The target is a squalene/phytoene synthase family protein from Burkholderiaceae.

Target sequence: MRDPARAFLLGPLLKGVSRSFYLTLRVLPAGMRDPVGLAYLLARAADTIADTPLIEPALRLRMLLTLRAHVNNDEYDRGPLREIVGQLAAQQQQSDERRLLESLEPALAILQQLGERDREAVRSIVSTLTRGMEFD

Starting binder sequence: MPPKKISPSTIRFLLIKILEKVEKVANRRSSRIYRKIIDLILAMLYREEKEEGGFDEDEEDTRRVIRMLERLLRRIERKLKRR

Modelled complex:
Amino acid sequence: MRDPARAFLLGPLLKGVSRSFYLTLRVLPAGMRDPVGLAYLLARAADTIADTPLIEPALRLRMLLTLRAHVNNDEYDRGPLREIVGQLAAQQQQSDERRLLESLEPALAILQQLGERDREAVRSIVSTLTRGMEFD
Amino acid sequence: MPPKKISPSTIRFLLIKILEKVEKVANRRSSRIYRKIIDLILAMLYREEKEEGGFDEDEEDTRRVIRMLERLLRRIERKLKRR
């Protein structure tokens, strides 16, 4: 792994947001680590959006749908995503959650680097989880 | 005696036990995240078994994964006991 952003996202950042579960991710065979780690990061990002109490419910929903659209490559203009990051990151009390939201564009770039089968699996997980969060 | 290939079903069993313990302490949304991530891992392990005949011929790597998962499970169990 030569990309510094990828090394940070799938190393220290992932460790910070996954805590004890990180050990489960690190014992996986090398070929599984990046897709699984990325799936976890993106799921946690969606969870962070859904759990942000100072944001109106309608805005949280729009932000969840925006994240899902970017993950599914249904939206490629990163402007709306950057606006979401700016609003939500400022509201996070924990630095790991703030860094996670600030890292969404690099995370999406890693998603594009995965093999097709793994990318589709990550997309499916994020879509399923965000749909569940729409009803919470 | 030739080395036996360690079954992905042992790894699957340990992952399911880890999920059960995590679900006792995690809220509903976190439990759904852990469930989906473990399901992904299980699907990828199944794919490796079907396409490669298992992880690899190196039984030692598979045993290391099992030991790490067992350590994780015991660590979670100790935290639950400390209420």
């Amino acid at each position: 792994m030569r990309d510094p952003a990828r090394a940070f996202l799938l190393g220290p950042l992932l460790k910070g947001v996954s805590r004890s579960f990180y050990l489960t991710l690190r014992v996986l065979p090398a070929g599984m680590r990046d897709p699984v780690g990325l799936a976890y990061l993106l799921a946690r990002a969606a969870d962070t959006i859904a759990d942000t109490p100072l944001i109106e419910p309608a805005l949280r929903l729009r932000m969840l749908l925006t994240l899902r659209a970017h993950v599914n490559n249904d939206e490629y203009d990163r402007g709306p995503l950057r606006e979401i990051v700016g609003q939500l990151a400022a509201q996070q009390q924990q630095s790991d959650e703030r860094r996670l939201l600030e890292s969404l564009e690099p995370a999406l770039a890693i998603l594009q680097q995965l093999g097709e089968r793994d990318r589709e699996a990550v997309r499916s997980i994020v879509s399923t989880l965000t749909r569940g969060m729409e009803f919470d | 005696m030739p080395p036996k290939k360690i079954s992905p079903s042992t790894i699957r069993f340990l992952l399911i036990k880890i999920l059960e313990k995590v679900e006792k302490v995690a809220n509903r949304r976190s439990s759904r995240i852990y469930r989906k991530i473990i399901d992904l891992i299980l699907a990828m392990l199944y794919r490796e078994e079907k396409e490669e005949g298992g992880f690899d011929e190196d039984e030692e790597d598979t045993r290391r994964v099992i030991r790490m998962l067992e350590r994780l499970l015991r660590r979670i169990e100790r935290k639950l006991k400390r209420r």

Every structure and outcome here comes from computation, not from measurement.

## Step 1: Positions 34, 38, 44 and 72

Problem: How does the starting binder fare with p.Tyr34Phe, p.Ile38Leu, p.Met44Phe and p.Leu72Phe?

Solution: It underperforms badly in silico and cannot be placed reliably. Originally, Tyr34 and Ile38 meet target Phe21, Met44 meets target Met32 and Pro35, and Leu72 meets target Leu23 and Thr24. Rigid rings may crowd these spots, but no single replacement can be blamed.

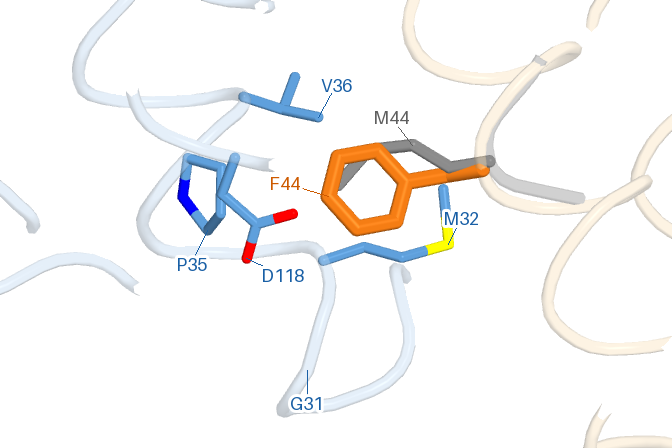
The site of p.Met44Phe, with the old side chain gray, the new one orange, and target residues including Met32 and Pro35 blue. Only one of the repeated predictions is pictured each time, with dashes for its possible hydrogen bonds; the description keeps to bonds found in a majority of the models.

## Step 2: Position 67

Problem: What does p.Arg67Ala do in helix 3?

Solution: The prediction is essentially unchanged. Neither side chain keeps a lasting contact with the target, so this charge seems dispensable. The starting binder remains the working design.

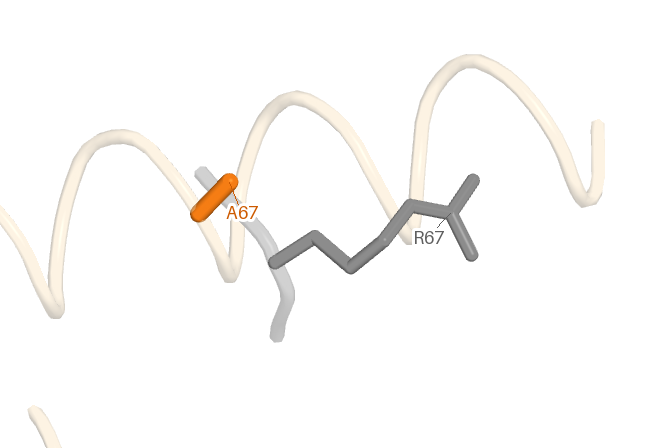
A view of p.Arg67Ala, with no target residue near enough to draw.

## Step 3: Position 68

Problem: Does p.Met68Leu in helix 3 make a difference?

Solution: It comes out level in the prediction and is not kept. Leucine rests against target Val27 as methionine does, one hydrophobic side chain standing in for another.

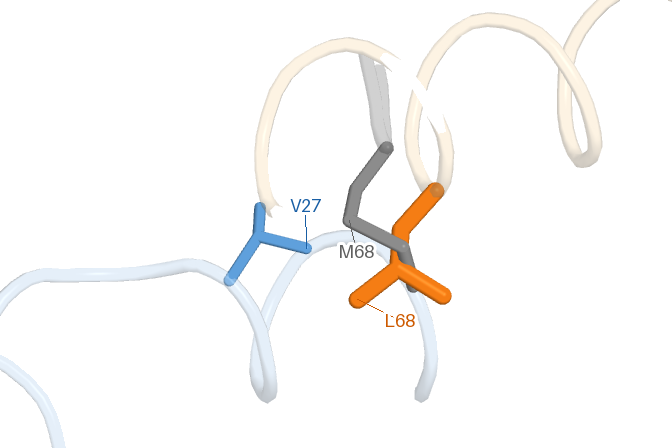
The replacement p.Met68Leu beside target Val27.

## Step 4: Positions 37, 38, 45 and 72

Problem: What follows from p.Ile37Val, p.Ile38Leu, p.Leu45Lys and p.Leu72Phe?

Solution: The variant is predicted to bind far worse, and its placement is uncertain. In the working design, Ile37 nestles among target Phe21, Ala39 and Tyr40, while Leu45 touches target Met32. Shortening one and charging the other could spoil hydrophobic packing, though the other two replacements may contribute.

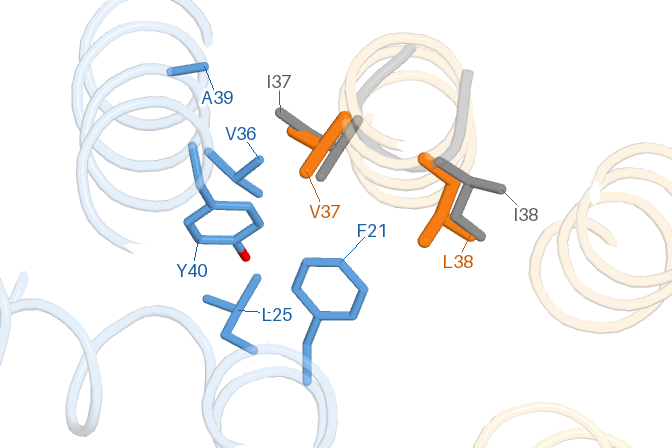
The replacements p.Ile37Val and p.Ile38Leu near target Phe21, Ala39 and Tyr40.

## Step 5: Position 72

Problem: What happens when p.Leu72Gly removes a helix 3 side chain?

Solution: The design holds about even in silico and is not adopted. Contacts with target Leu23 and Thr24 vanish, as do those of binder Ile38 with target Phe21 and binder Leu69 with target Val27. These apparently contribute little.

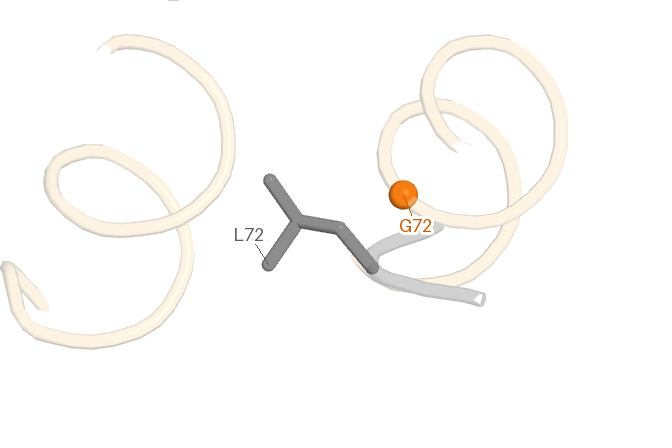
The site of p.Leu72Gly, with the old binder overlaid on the new pose and no target residue in range.

## Step 6: Position 68

Problem: How does helix 3 respond to p.Met68Pro?

Solution: The predicted effect is neutral, so the working design stands. Proline still reaches target Val27. Since proline usually strains a helix, this position seems undemanding.

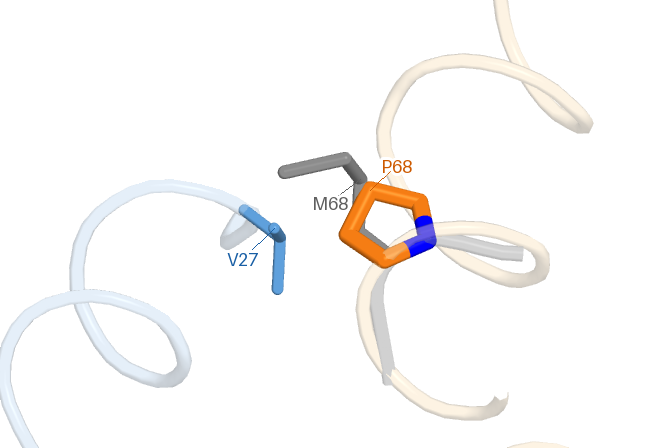
The replacement p.Met68Pro next to target Val27.

## Step 7: Positions 21, 36, 68 and 75

Problem: What comes of p.Lys21Val, p.Lys36Glu, p.Met68Ala and p.Arg75Gln?

Solution: The variant comes out ahead in the prediction and becomes the working design. In helix 2, Glu36 keeps lysine's contacts with target Thr128 and Leu129 and adds Ile125. In helix 1, Val21 grazes target Ser20 and Leu14 gains target Val27. Ala68 and Gln75 let go of the target, and binder Ile38, Leu69 and Leu72 lose contacts. Better packing or reduced positive charge might help, but no replacement is isolated.

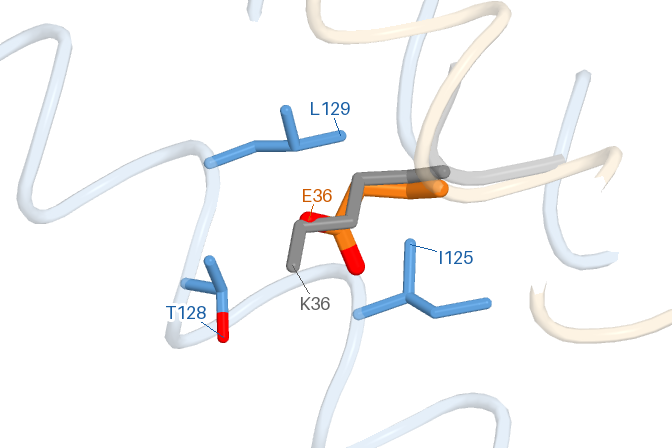
The replacement p.Lys36Glu with target Ile125, Thr128 and Leu129.

## Step 8: Positions 14, 29, 36 and 40

Problem: How do p.Leu14Val, p.Arg29His, p.Glu36Asp and p.Leu40Phe affect the new working design?

Solution: They are predicted to destabilize the complex severely, leaving no trustworthy arrangement. Binder Arg29 forms salt bridges with target Asp47 and Asp51, which a shorter, mostly neutral histidine would struggle to keep. Phenylalanine may also overfill Leu40's place against target Val36 and Ile125. The individual effects are unknown.

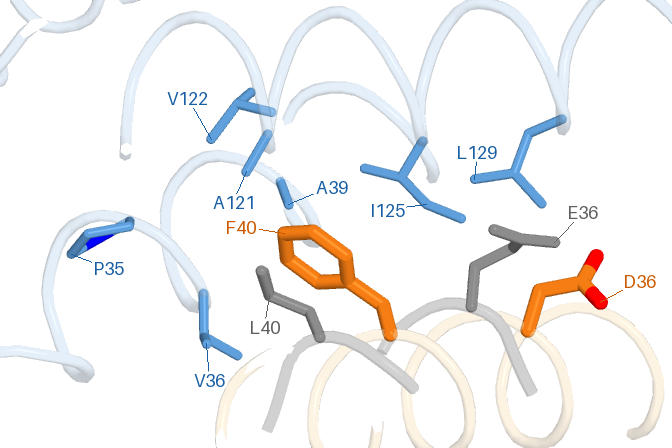
The replacements p.Leu40Phe and p.Glu36Asp near target Val36, Ile125 and Leu129.

## Step 9: Positions 29, 34, 37 and 44

Problem: What results from p.Arg29Ile, p.Tyr34Leu, p.Ile37Val and p.Met44Phe, all in helix 2?

Solution: This set falls far behind in the prediction, with no dependable binding geometry. Isoleucine cannot form Arg29's salt bridges, and both binder residues touching target Phe21, Tyr34 and Ile37, shrink. Either change, or the ring at 44, could matter.

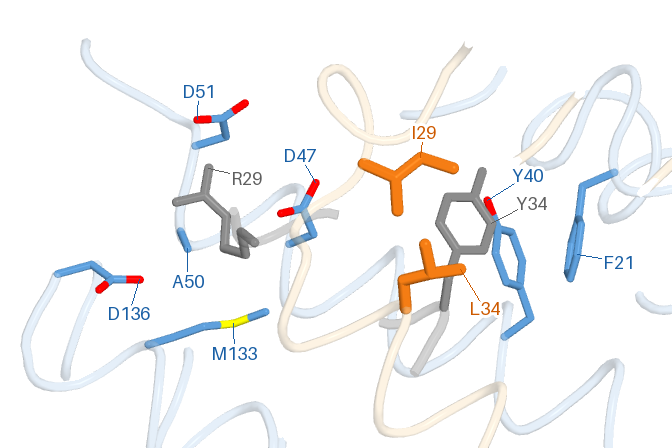
The replacements p.Arg29Ile and p.Tyr34Leu, overlaid on the earlier pose, with target Phe21, Asp47 and Asp51.

## Step 10: Positions 14, 44, 47 and 51

Problem: Where do p.Leu14Met, p.Met44Trp, p.Arg47Tyr and p.Glu51Tyr leave the design?

Solution: It underperforms by a wide margin in silico, and the docking is unresolved. Binder Arg47 pairs with target Asp118, and binder Glu51 with target Arg117. Tyrosines can form neither salt bridge, a plausible cost alongside tryptophan's bulk at 44.

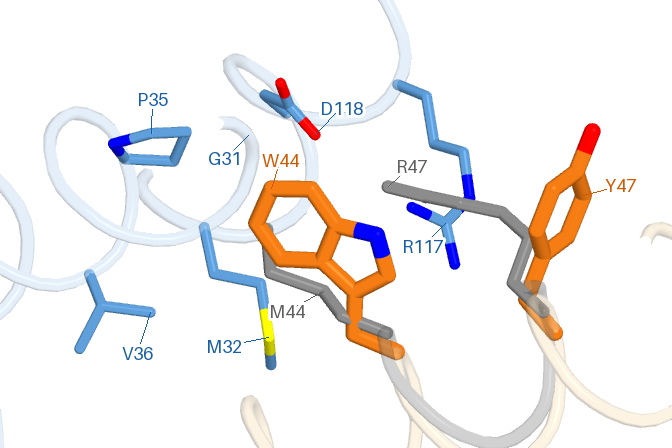
The replacements p.Met44Trp and p.Arg47Tyr near target Met32, Pro35, Arg117 and Asp118.

## Step 11: Positions 33, 37, 40 and 47

Problem: What is the effect of p.Ile33Val, p.Ile37Val, p.Leu40Tyr and p.Arg47Trp?

Solution: Predicted binding is much worse, with no credible placement. Binder Ile33 sits among target Tyr40, Ala43, Asp47 and Leu129. Valines at 33 and 37 may leave gaps, while the rings add bulk and remove Arg47's charge. These effects cannot be separated.

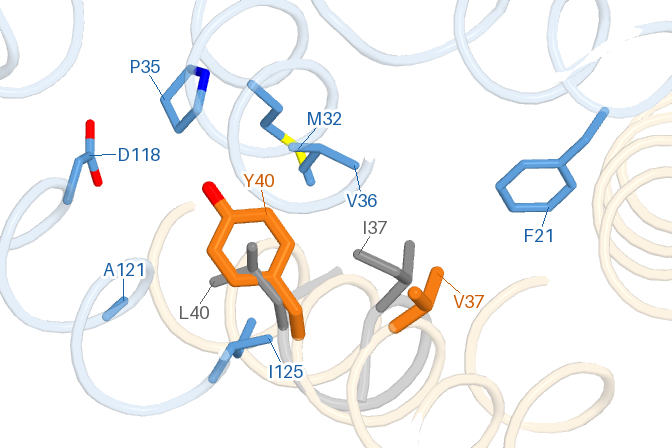
The replacements p.Leu40Tyr and p.Ile37Val, superposed on the earlier pose, near target Phe21, Val36 and Ile125.

## Step 12: Positions 14, 34, 37 and 47

Problem: How does the design respond to p.Leu14Lys, p.Tyr34Gln, p.Ile37Pro and p.Arg47Phe?

Solution: It comes out far behind, and the prediction settles on no clear complex. Lysine puts charge where Leu14 meets target Val27, glutamine removes a ring beside target Phe21, proline may bend helix 2, and phenylalanine cannot pair with target Asp118. Any could contribute.

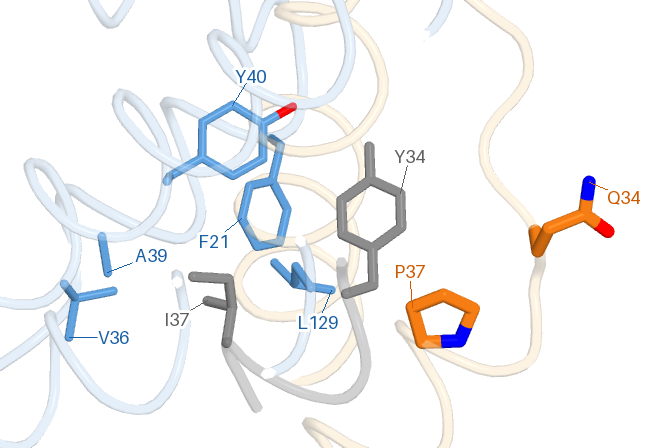
The replacements p.Ile37Pro and p.Tyr34Gln, set onto the earlier pose, near target Phe21, Ala39 and Tyr40.

## Step 13: Position 37

Problem: What does p.Ile37Trp do alone?

Solution: It is predicted to destabilize the complex greatly, and the binder's position becomes uncertain. The space among target Phe21, Ala39 and Tyr40 probably suits isoleucine's size and shape too closely to admit a double ring.

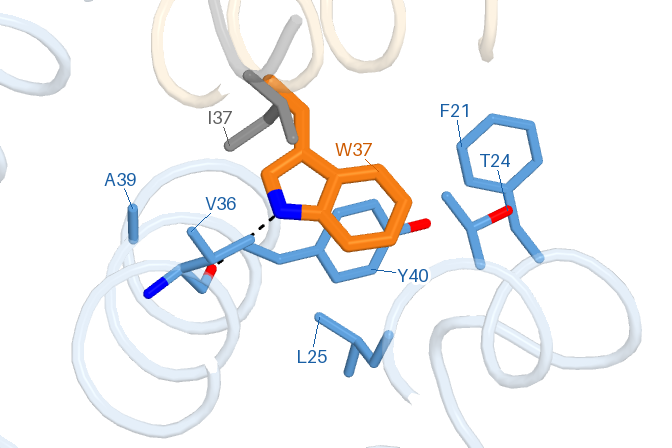
The replacement p.Ile37Trp among target Phe21, Val36, Ala39 and Tyr40.

## Step 14: Position 47

Problem: What does reversing a helix 2 charge with p.Arg47Asp do?

Solution: The variant is predicted to bind worse and is dropped. Arginine lies against target Arg117, despite their like charges, and pairs with target Asp118. Aspartate bridges to Arg117 instead, but loses that packing and the Asp118 pairing, which seem to be worth more. Elsewhere, helix 1 loses contacts with target Thr24 and Val27, while binder Phe55 and Val65 gain some.

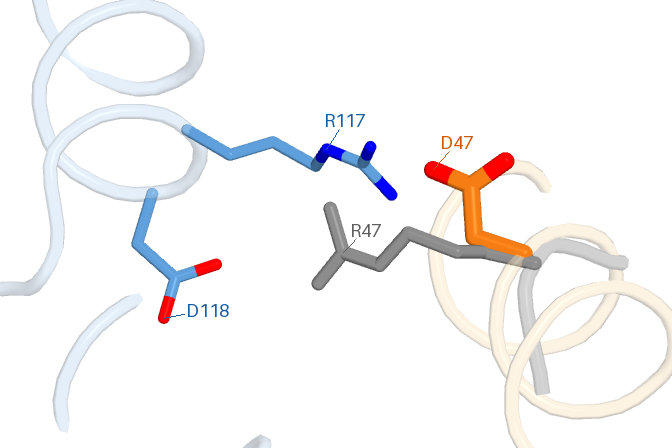
The replacement p.Arg47Asp facing target Arg117 and Asp118.

## Step 15: Positions 33, 36, 37 and 45

Problem: How do p.Ile33Asp, p.Glu36Asp, p.Ile37Met and p.Leu45Ile work together?

Solution: They underperform heavily in silico and give no reliable docking. Aspartate at 33 would put negative charge beside target Asp47 and into a largely hydrophobic site. That is a likely cost, though the other three replacements also alter residues that touch the target.

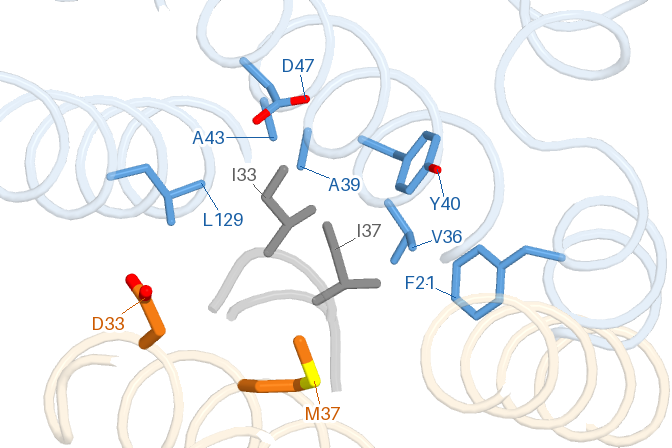
The replacements p.Ile33Asp and p.Ile37Met, overlaid on the earlier pose, near target Phe21, Tyr40, Asp47 and Leu129.

## Step 16: Position 33

Problem: What happens with p.Ile33Gly alone?

Solution: The design lands far behind in the prediction, without a convincing placement. Glycine has no side chain to fill the space among target Tyr40, Ala43, Asp47 and Leu129, and it may loosen helix 2. Ile33 appears to be an anchor.

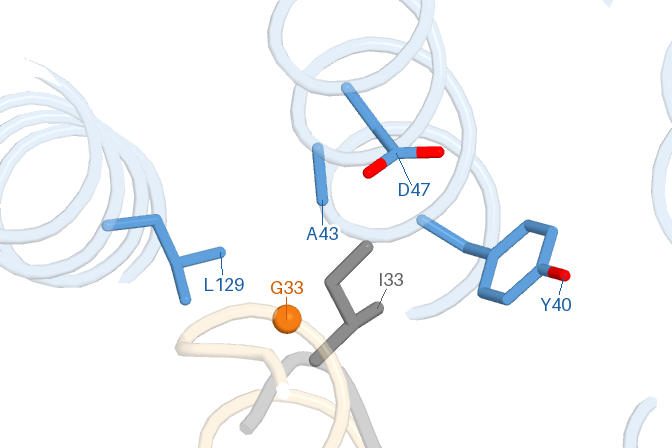
The replacement p.Ile33Gly, superposed on the earlier pose, with target Tyr40, Ala43, Asp47 and Leu129.

## Step 17: Position 41

Problem: What does p.Ile41Gln do in helix 2?

Solution: It is predicted to bind far better and becomes the working design. Isoleucine touches target Leu28, Met32 and Val36. Glutamine keeps Leu28 and Val36 and adds a hydrogen bond to the backbone of target Thr24, which probably helps seat the helix.

The binder also shifts. Its Leu15, Ile38 and Met44 gain target Val27, Phe21 and Leu28 respectively, while its Leu14, Glu36 and Leu45 lose target Val27, Thr128 and Met32. The gain may partly reflect this repacking.

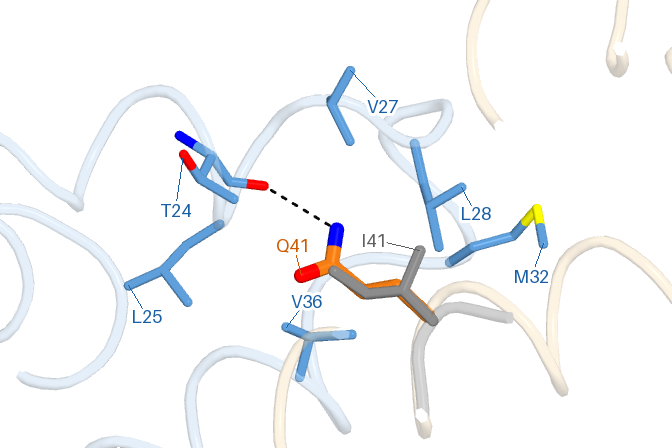
The replacement p.Ile41Gln among target Thr24, Leu28, Met32 and Val36.

## What this target wants

The best design carries p.Lys21Val, p.Lys36Glu, p.Ile41Gln, p.Met68Ala and p.Arg75Gln. It far outperforms the starting binder in silico, and its interface is predicted with confidence.

Final binder sequence: MPPKKISPSTIRFLLIKILEVVEKVANRRSSRIYREIIDLQLAMLYREEKEEGGFDEDEEDTRRVIRALERLLRQIERKLKRR

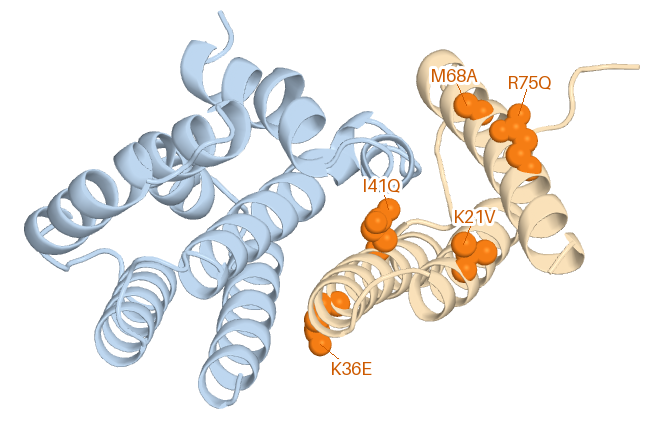
The final complex, with the target pale blue, the binder pale orange and the changed side chains as orange spheres.

The predictions favor an interface carried by binder helix 2. Single replacements support isoleucine at 33 and 37, filling sites on either side of target Tyr40, glutamine at 41, bonding to the target backbone, and arginine at 47, pairing with target Asp118.

Less directly, they favor keeping the binder's hydrophobic Tyr34, Leu40 and Met44, along with Arg29 facing target Asp47 and Asp51, and Glu51 facing target Arg117. These were changed only in groups. Binder positions 67, 68 and 72 in helix 3 appear tolerant.

The predictions argue against emptying position 33, putting a bulky ring at 37, reversing the charge at 47, or reshaping several of helix 2's hydrophobic contacts and salt bridges at once.